# Tuning an antibody against a Mu-like phage protein

The target is the Mu-like prophage FluMu N-terminal domain-containing protein from Enterobacterales.

Target (residues unprefixed): MEKVIEITARREGFRRCGVAHSATTKEWPADAFTPEQLAVLKADPMLIVVERDKASGQNDAARGDELAAQLDTERQKVSELTAQLEEERQKVSELTAQLNAAQKTQKANKKEK

Starting antibody Fv (heavy chain H:, light chain L:, each numbered sequentially): VH: QVQLVQSGAEVKKPGASVKVSCKASGYFFPNDIISWVRQAPGQGLEWMGVITNRQPIQYAQKLQGRVTMTTDTSTSTAYMELRSLRSDDTAVYYCARYDQHGMDVWGQGTTVTVSS VL: DIQMTQSPSSLSASVGDRVTITCRASEDIEDNLSWYQQKPGKAPKLLIYAADKLLTGVPSRFSGSGSGTDFTLTISSLQPEDFATYYCQQEYLPMTFGQGTKLEIK

Predicted complex (target, then binder):
């Protein structure tokens, strides 16, 4: 049974074992790395390393679940950043309104004197 | 907003253990990479280790055998336990999220004082 | 372990000065180097990753360069908020930091 190694990096161009790895999954022959190199790659938290059979549809289903989880993670990051941005915009709007009101009150008080 | 909030300061005697918690909020935790870094008073940063839920845990060699890092995904919390404490373990202990850029989100730090 | 040596260990400078801090790795680390800023009583802050890539929100007066074993952090025009300690860090496992460079106001 022919086996392949799939490698996906969390950072585009992340270098390990003489290779600049991609954030897009790349397929490698099973003998592309020595056993020692493969151990280094599998141990690195920045790399997602999957060994699979070349023609197996069952491995594709398990890999599909992993990719779906990664996609959900990224979607959640975007949603969280969007919510944080809107929250900060609301704070800026509120503080701007408070500043304008305080300046108007200060100006009115000076005129009364 | 993404935050890491650490447990409070600890005072310990030599030979004791300490367990520092690091709770993530505003963020989906289960696929996170958490690194631990400490800083002795007036000294530089010292990497302690990194934990993920997918790869073997990596510890700094000088701490191997004394440190255990774990996570609890149900509470979005990472833990670092340092055993057999010595006076030179007195430091501020940081957790940090390690992402595609590096350690970009840090906890506020936990001061651990080891004194007899 | 890969050792990281920063120089100088401390530096006095004035607002508006151009500042350069260097970092040397004991082995070839390619571009796997980050720069952090730390102010007293605060956690470190990531500035630069992959030797020369600025993190979003970091002012453009900060820049990084180098590859292999020799790296530099440059601040093109020093601002009051830039007085801090700066650390380089290599990203191979086990990760290691440089000893730090303290940048003080002259």
């Amino acid at each position: 049974m022919e086996k392949v190694i799939e490698i996906t990096a969390r950072r585009e161009g992340f270098r390990r074992c003489g290779v600049a790895h991609s954030a897009t999954t790349k397929e490698w022959p099973a003998d592309a790395f020595t056993p020692e190199q493969l151990a280094v790659l599998k141990a690195d938290p920045m790399l997602i390393v999957v060994e699979r059979d070349k023609a197996s549809g069952q491995n594709d289903a398990a890999r599909g679940d992993e990719l779906a989880a990664q996609l959900d993670t990224e979607r959640q990051k975007v949603s969280e950043l969007t919510a944080q941005l809107e929250e900060e915009r609301q704070k800026v709007s509120e503080l701007t309104a408070q500043l304008n009101a305080a300046q108007k009150t200060q100006k009115a008080n000076k005129k009364e004197k | 907003q993404v935050q890491l909030v650490q447990s409070g300061a600890e005072v310990k005697k030599p030979g004791a253990s300490v367990k520092v918690s690091c709770k993530a909020s505003g963020y989906f935790f289960p696929n996170d990479i958490i690194s631990w870094v400490r800083q002795a008073p007036g000294q530089g940063l010292e990497w302690m280790g990194v934990i993920t839920n997918r790869q073997p845990i990596q510890y700094a060699q000088k701490l191997q055998g004394r440190v255990t890092m774990t996570t609890d995904t149900s509470t979005s919390t990472a833990y670092m336990e340092l055993r057999s404490l010595r006076s030179d373990d007195t430091a501020v202990y940081y957790c940090a999220r390690y992402d595609q850029h590096g350690m970009d989100v840090w906890g506020q730090g936990t001061t651990v004082t080891v004194s007899s | 372990d890969i050792q990281m040596t920063q120089s100088p260990s401390s530096l006095s400078a004035s607002v508006g000065d151009r500042v350069t801090i260097t970092c040397r790795a004991s082995e070839d680390i390619e571009d796997n180097l980050s720069w952090y800023q730390q102010k007293p009583g605060k956690a470190p802050k990531l500035l630069i990753y992959a030797a020369d890539k600025l993190l979003t929100g970091v002012p453009s007066r900060f820049s990084g360069s180098g590859s292999g074993t020799d790296f530099t952090l440059t601040i093109s025009s020093l601002q009051p908020e830039d007085f801090a300690t700066y650390y380089c860090q290599q990203e191979y496992l086990p990760m290691t930091f440089g000893q730090g460079t303290k940048l003080e106001i002259k």

Every structure and binding effect here comes from computation rather than measurement.

## Round 1

Problem: H:Gln55 rests against the target's Ala43 and Asp44 and hydrogen-bonds to the Leu47 backbone, while H:Tyr98 touches Met46. What's the verdict on H:glutamine 55 to threonine plus H:tyrosine 98 to tryptophan?

Solution: Favorable: predicted binding is stronger, and this becomes the baseline. H:Thr55 keeps only Ala43, but H:Trp98 covers Pro45 and Met46. Elsewhere, H:Val50 leaves Pro45, H:Arg54 meets Ile48, and H:Gln58 and L:Asn32 hydrogen-bond to the target backbone. The larger ring may suit this nonpolar patch, though either substitution could be responsible.

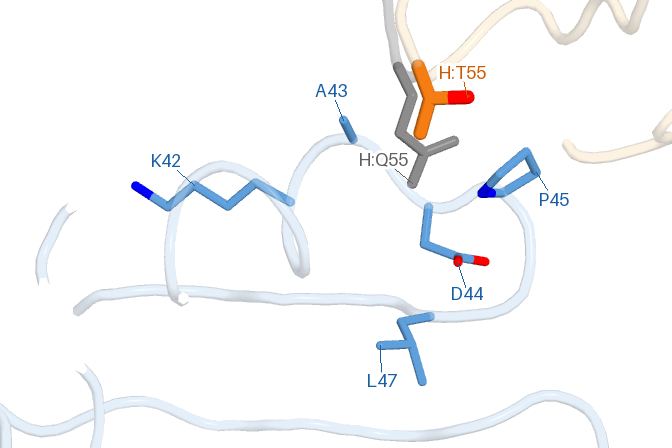
H:glutamine 55 (gray) to threonine (orange), with target Ala43, Asp44 and Leu47 in blue. Only one of the repeated predictions is pictured each time, with dashes for its possible hydrogen bonds; the text goes by what most predictions agree on, which may be fewer bonds.

## Round 2

Problem: H:Thr55 touches Ala43, H:Gln100 holds Arg11 through packing and a backbone hydrogen bond, and L:Asp31 grazes Arg15. What are H:threonine 55 to isoleucine, H:glutamine 100 to tyrosine and L:aspartate 31 to glutamine likely to do to binding?

Solution: Diminish it sharply, the prediction says, so the baseline stays. The complex cannot be placed reliably, leaving no contacts to explain why.

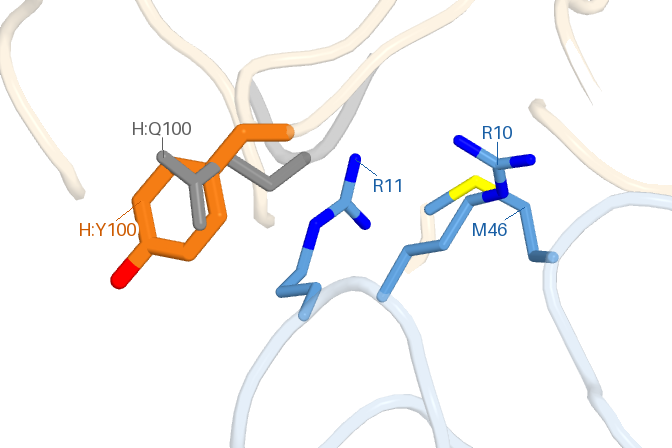
H:glutamine 100 to tyrosine, overlaid on the baseline pose near target Arg10, Arg11 and Met46.

## Round 3

Problem: H:Arg54 touches Ile48 and hydrogen-bonds to the Pro45 and Leu47 backbones, H:Thr55 meets Ala43, and H:Trp98 covers Pro45 and Met46. Can we make H:arginine 54 to leucine, H:threonine 55 to glycine and H:tryptophan 98 to tyrosine and keep binding?

Solution: No, predicted binding drops steeply, and the baseline stands. No dependable structure emerges, but all three side chains shrink, which may strip away packing.

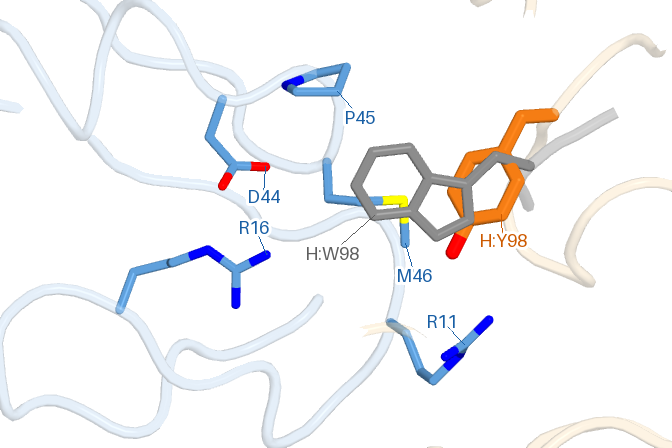
H:tryptophan 98 to tyrosine beside target Pro45 and Met46.

## Round 4

Problem: H:Ile33 lies against Arg10, Pro45 and Met46, and H:Thr55 against Ala43. After H:isoleucine 33 to glycine and H:threonine 55 to serine, does binding go down?

Solution: Yes, computed binding falls a long way, so neither is kept. The binder's placement is uncertain, but glycine has no side chain and plausibly leaves a hollow where isoleucine sat.

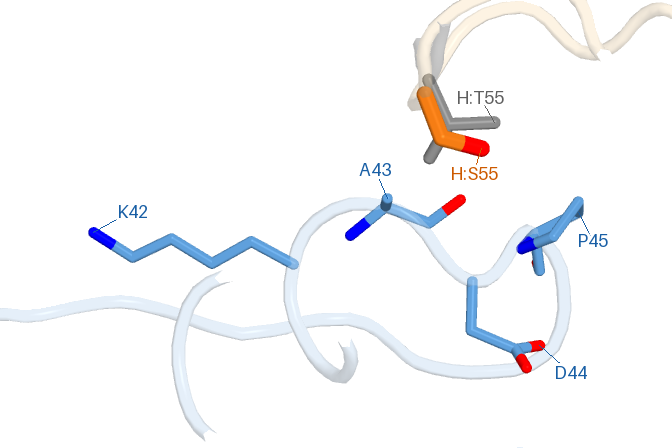
H:threonine 55 to serine, overlaid on the baseline pose near target Ala43 and Asp44.

## Round 5

Problem: H:Asn31 makes a backbone hydrogen bond with Arg10, which H:Ile33 touches along with Pro45 and Met46. Which way does affinity move with H:asparagine 31 to arginine and H:isoleucine 33 to alanine?

Solution: Far downward in the prediction, leaving the baseline unchanged. Without a trustworthy structure, we can only suspect that alanine is too small, or that the new arginine repels Arg10.

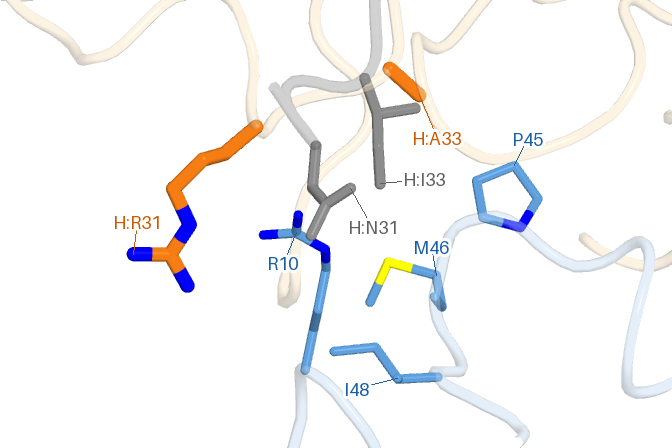
H:asparagine 31 to arginine and H:isoleucine 33 to alanine near target Arg10, Pro45 and Met46.

## Round 6

Problem: H:His101 grazes Arg11, L:Asp31 grazes Arg15, and L:Asn32 hydrogen-bonds to Arg16 and the Arg15 backbone. How would you characterise the outcome of H:histidine 101 to tryptophan, L:aspartate 31 to asparagine and L:asparagine 32 to glutamine?

Solution: Improved predicted binding, and all three join the baseline. H:Trp101 and L:Asn31 remain peripheral, L:Gln32 trades the hydrogen bonds for packing against Arg15, and H:Val50 regains Pro45. The longer glutamine may fit better along the arginine, but its effect is not isolated.

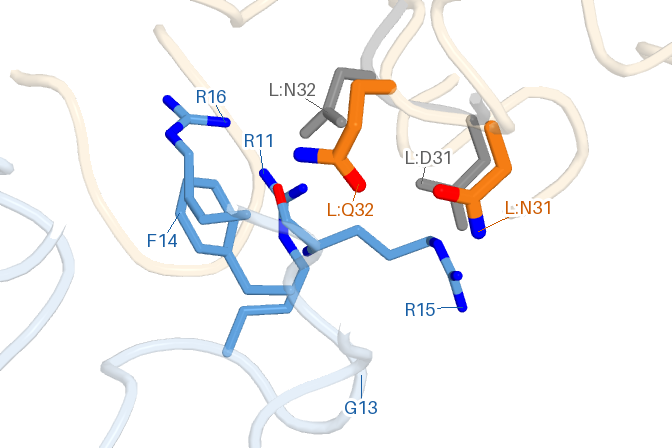
L:asparagine 32 to glutamine and L:aspartate 31 to asparagine beside target Arg15 and Arg16.

## Round 7

Problem: H:Trp98 now covers Phe14, Pro45 and Met46, H:Gln100 holds Arg11, and L:Gln32 leans on Arg15. What's the verdict on H:tryptophan 98 to tyrosine, H:glutamine 100 to tyrosine and L:glutamine 32 to asparagine?

Solution: Unfavorable: modelled binding is much weaker, so the baseline holds. H:Tyr100 preserves the Arg11 contacts and L:Asn32 recovers its hydrogen bonds, but H:Tyr98 reaches only Met46, while H:Pro56 and H:Gln58 lose Ala43. Thinner coverage of the nonpolar patch is a plausible cause.

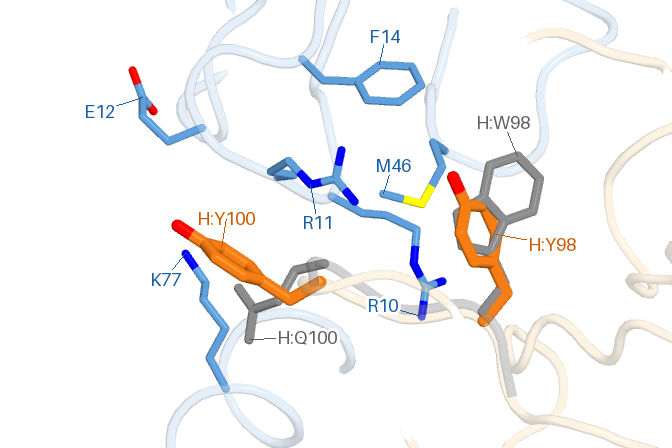
H:glutamine 100 and H:tryptophan 98, each to tyrosine, near target Arg11, Phe14 and Met46, with the baseline overlaid on the new pose.

## Round 8

Problem: H:Gly102 brushes Arg11, and L:Leu93 sits against Pro45. What are H:glycine 102 to alanine and L:leucine 93 to arginine likely to do to binding?

Solution: They are predicted to diminish it greatly, and both are dropped. No clear binding geometry results. Arginine may bring unwelcome charge to a nonpolar contact on an arginine-rich surface, or alanine may strain its loop.

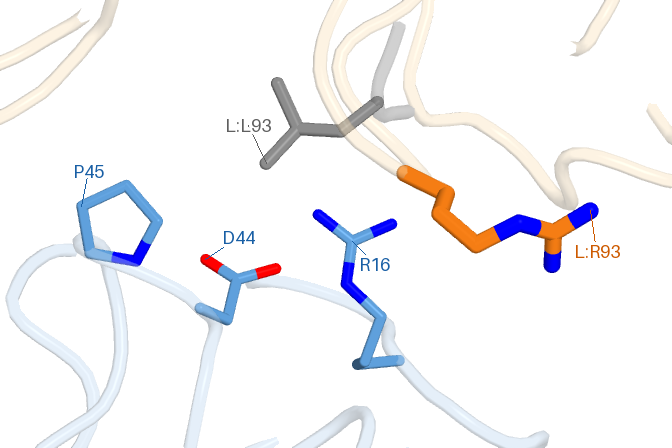
L:leucine 93 to arginine near target Arg16, Asp44 and Pro45.

## Round 9

Problem: H:Arg54 contacts Pro45, Leu47 and Ile48, L:Gln32 touches Arg15, and L:Leu93 touches Pro45. Can we make H:arginine 54 to leucine, L:glutamine 32 to glutamate and L:leucine 93 to lysine and keep binding?

Solution: No, binding is expected to drop heavily, and the baseline stays. The structure is unresolved, though the result echoes round 8, which also put a positive charge in place of L:Leu93.

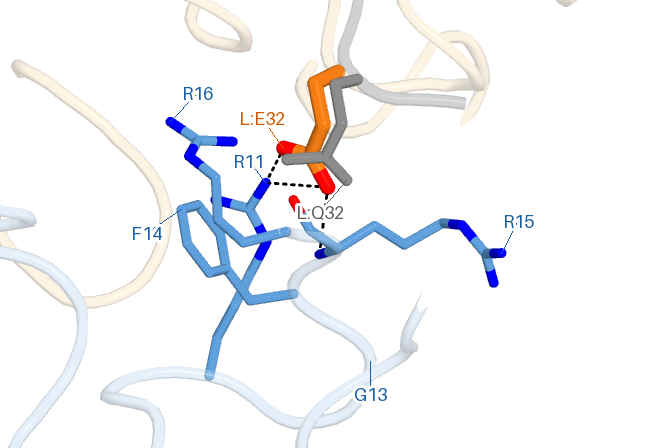
L:glutamine 32 to glutamate near target Arg11, Arg15 and Arg16.

## Round 10

Problem: L:Glu91 forms a salt bridge with Arg11 and a backbone hydrogen bond with Arg16, L:Tyr92 rests on Arg16, and H:Arg54 contacts Pro45, Leu47 and Ile48. Does binding go down after H:arginine 54 to phenylalanine, L:glutamate 91 to aspartate and L:tyrosine 92 to leucine?

Solution: Yes, by a wide predicted margin, so none is kept. There is no reliable arrangement to inspect, but aspartate may fall short of Arg11, and leucine offers Arg16 no aromatic face.

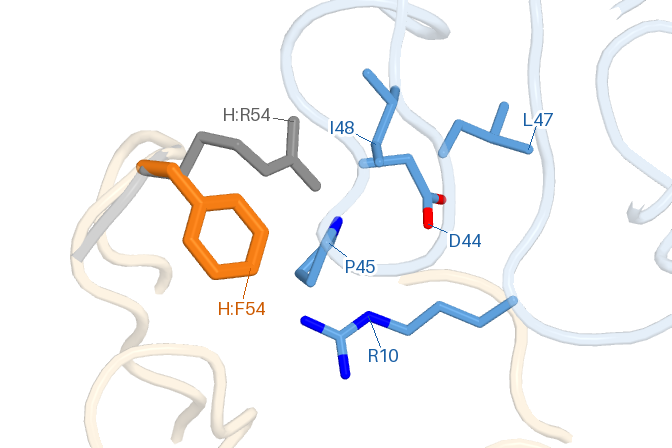
H:arginine 54 to phenylalanine, overlaid on the baseline pose near target Pro45, Leu47 and Ile48.

## Round 11

Problem: H:Ile33 and H:Trp98 share Pro45 and Met46, while H:Thr55 touches Ala43 and Pro45. Which way does affinity move with H:isoleucine 33 to leucine, H:threonine 55 to arginine and H:tryptophan 98 to phenylalanine?

Solution: Steeply downward, as computed, and the baseline remains. The binder finds no convincing position, perhaps because three side chains around Pro45 change shape at once.

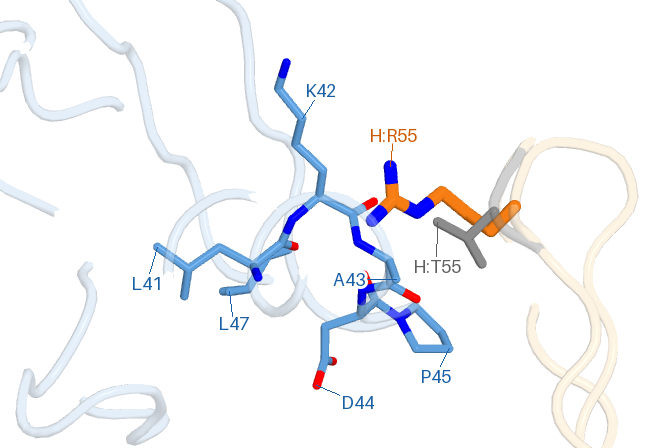
H:threonine 55 to arginine, overlaid on the baseline pose near target Ala43, Asp44 and Pro45.

## Round 12

Problem: H:Ile33 and H:Thr55 flank Pro45, and H:Asp99 skims Arg11 and Met46. How would you characterise the outcome of H:isoleucine 33 to methionine, H:threonine 55 to isoleucine and H:aspartate 99 to isoleucine?

Solution: Severely impaired predicted binding, so all are discarded. The geometry is too uncertain to assign a cause, but hydrophobicity alone does not appear sufficient.

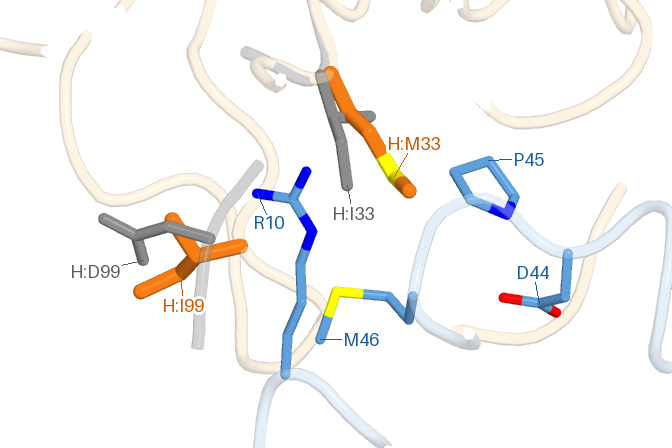
H:isoleucine 33 to methionine and H:aspartate 99 to isoleucine, overlaid on the baseline pose near target Arg10, Pro45 and Met46.

## Round 13

Problem: H:Ile33 meets Arg10, Pro45 and Met46, L:Gln32 meets Arg15, and L:Tyr92 meets Arg16. What's the verdict on H:isoleucine 33 to phenylalanine, L:glutamine 32 to tyrosine and L:tyrosine 92 to aspartate?

Solution: Unfavorable: predicted binding is far weaker, and the baseline stands. No credible complex emerges. The new rings may crowd their sites, while aspartate may not replace tyrosine's packing.

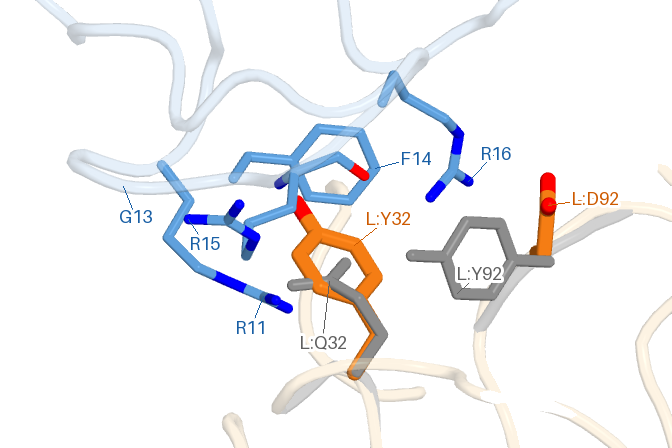
L:glutamine 32 to tyrosine and L:tyrosine 92 to aspartate, overlaid on the baseline pose near target Arg15 and Arg16.

## Round 14

Problem: H:Phe28 has no lasting target contact, H:Thr52 touches Pro45, and H:Gln58 hydrogen-bonds to the Ala43 backbone. What are H:phenylalanine 28 to leucine, H:threonine 52 to alanine and H:glutamine 58 to arginine likely to do to binding?

Solution: Enhance it, the prediction says, and all three enter the baseline. H:Ala52 only brushes Pro45, and neither H:Leu28 nor H:Arg58 consistently reaches the target. H:Thr55 gains Asp44, but H:Val50 leaves Pro45 and H:Arg54 loses its hydrogen bonds to the target backbone. These contacts do not explain the gain.

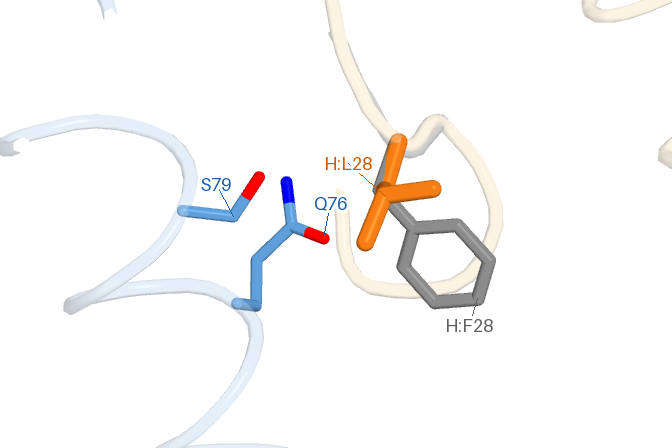
H:phenylalanine 28 to leucine with target Gln76 and Ser79, the previous baseline overlaid on the new pose.

## Round 15

Problem: H:Asp99 skims Arg11 and Met46, H:Trp101 grazes Arg11, and L:Glu30 lies against Arg15 in a salt bridge. Can we make H:aspartate 99 to phenylalanine, H:tryptophan 101 to threonine and L:glutamate 30 to tyrosine and keep binding?

Solution: No, predicted binding drops, so the baseline stays. H:Phe99 reaches Asp72 and Gln76, H:Thr101 grazes Arg11 and Glu80, and L:Tyr30 touches Arg15 without a salt bridge. L:Gln32 shifts from Arg15 to Phe14, and L:Tyr49 loses Arg11. The new contacts may not repay the looser hold on these arginines.

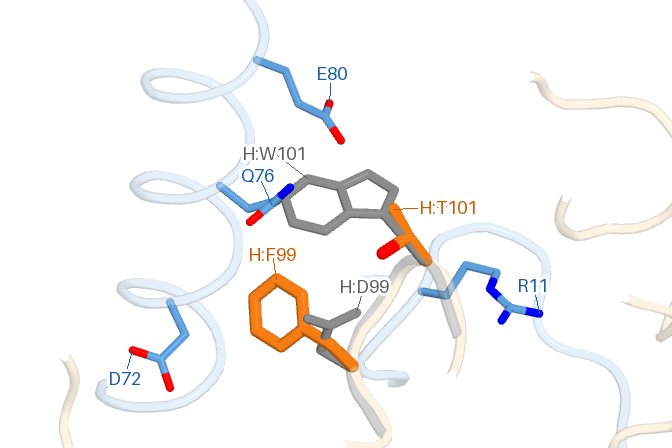
H:aspartate 99 to phenylalanine and H:tryptophan 101 to threonine near target Arg11, Asp72, Gln76 and Glu80, with the baseline overlaid on the new pose.

## What this target wants

The best design combines rounds 1, 6 and 14: VH: QVQLVQSGAEVKKPGASVKVSCKASGYLFPNDIISWVRQAPGQGLEWMGVIANRTPIRYAQKLQGRVTMTTDTSTSTAYMELRSLRSDDTAVYYCARWDQWGMDVWGQGTTVTVSS VL: DIQMTQSPSSLSASVGDRVTITCRASEDIENQLSWYQQKPGKAPKLLIYAADKLLTGVPSRFSGSGSGTDFTLTISSLQPEDFATYYCQQEYLPMTFGQGTKLEIK

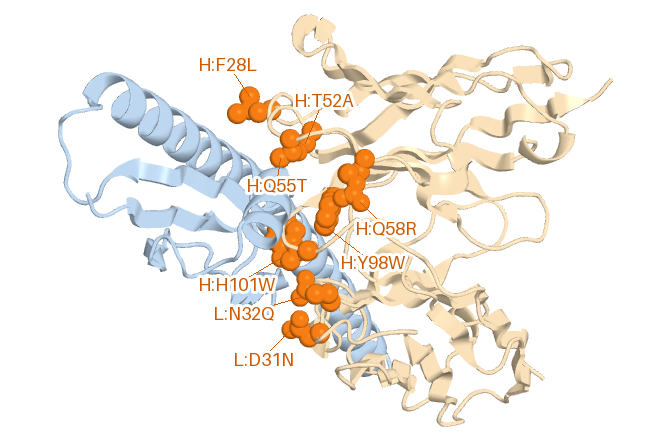
The final complex, with the target pale blue, the binder pale orange and substituted side chains as orange spheres.

Its predicted binding is far better than the starting design's, with moderate confidence in the interface. Because substitutions always came in groups, preferences at single positions remain inferences.

The predictions favor close packing around the target's Pro45 and Met46: branched H:Ile33, a broad ring at H:Trp98 that also reaches Phe14, and nonpolar L:Leu93. Compact H:Thr55 and H:Pro56 cover Ala43.

They also favor acidic and aromatic partners for the target's arginines. L:Glu91 and L:Tyr49 meet Arg11, L:Glu30 pairs with Arg15 alongside neutral L:Gln32, and L:Tyr92 lies against Arg16. H:Asn31 and H:Gln100 add backbone hydrogen bonds to Arg10 and Arg11, respectively.

The predictions argue against combinations that replace H:Ile33 or L:Tyr92, shrink H:Trp98, make H:Arg54 hydrophobic, put positive charge in place of L:Leu93, or disturb the glutamates that form the salt bridges.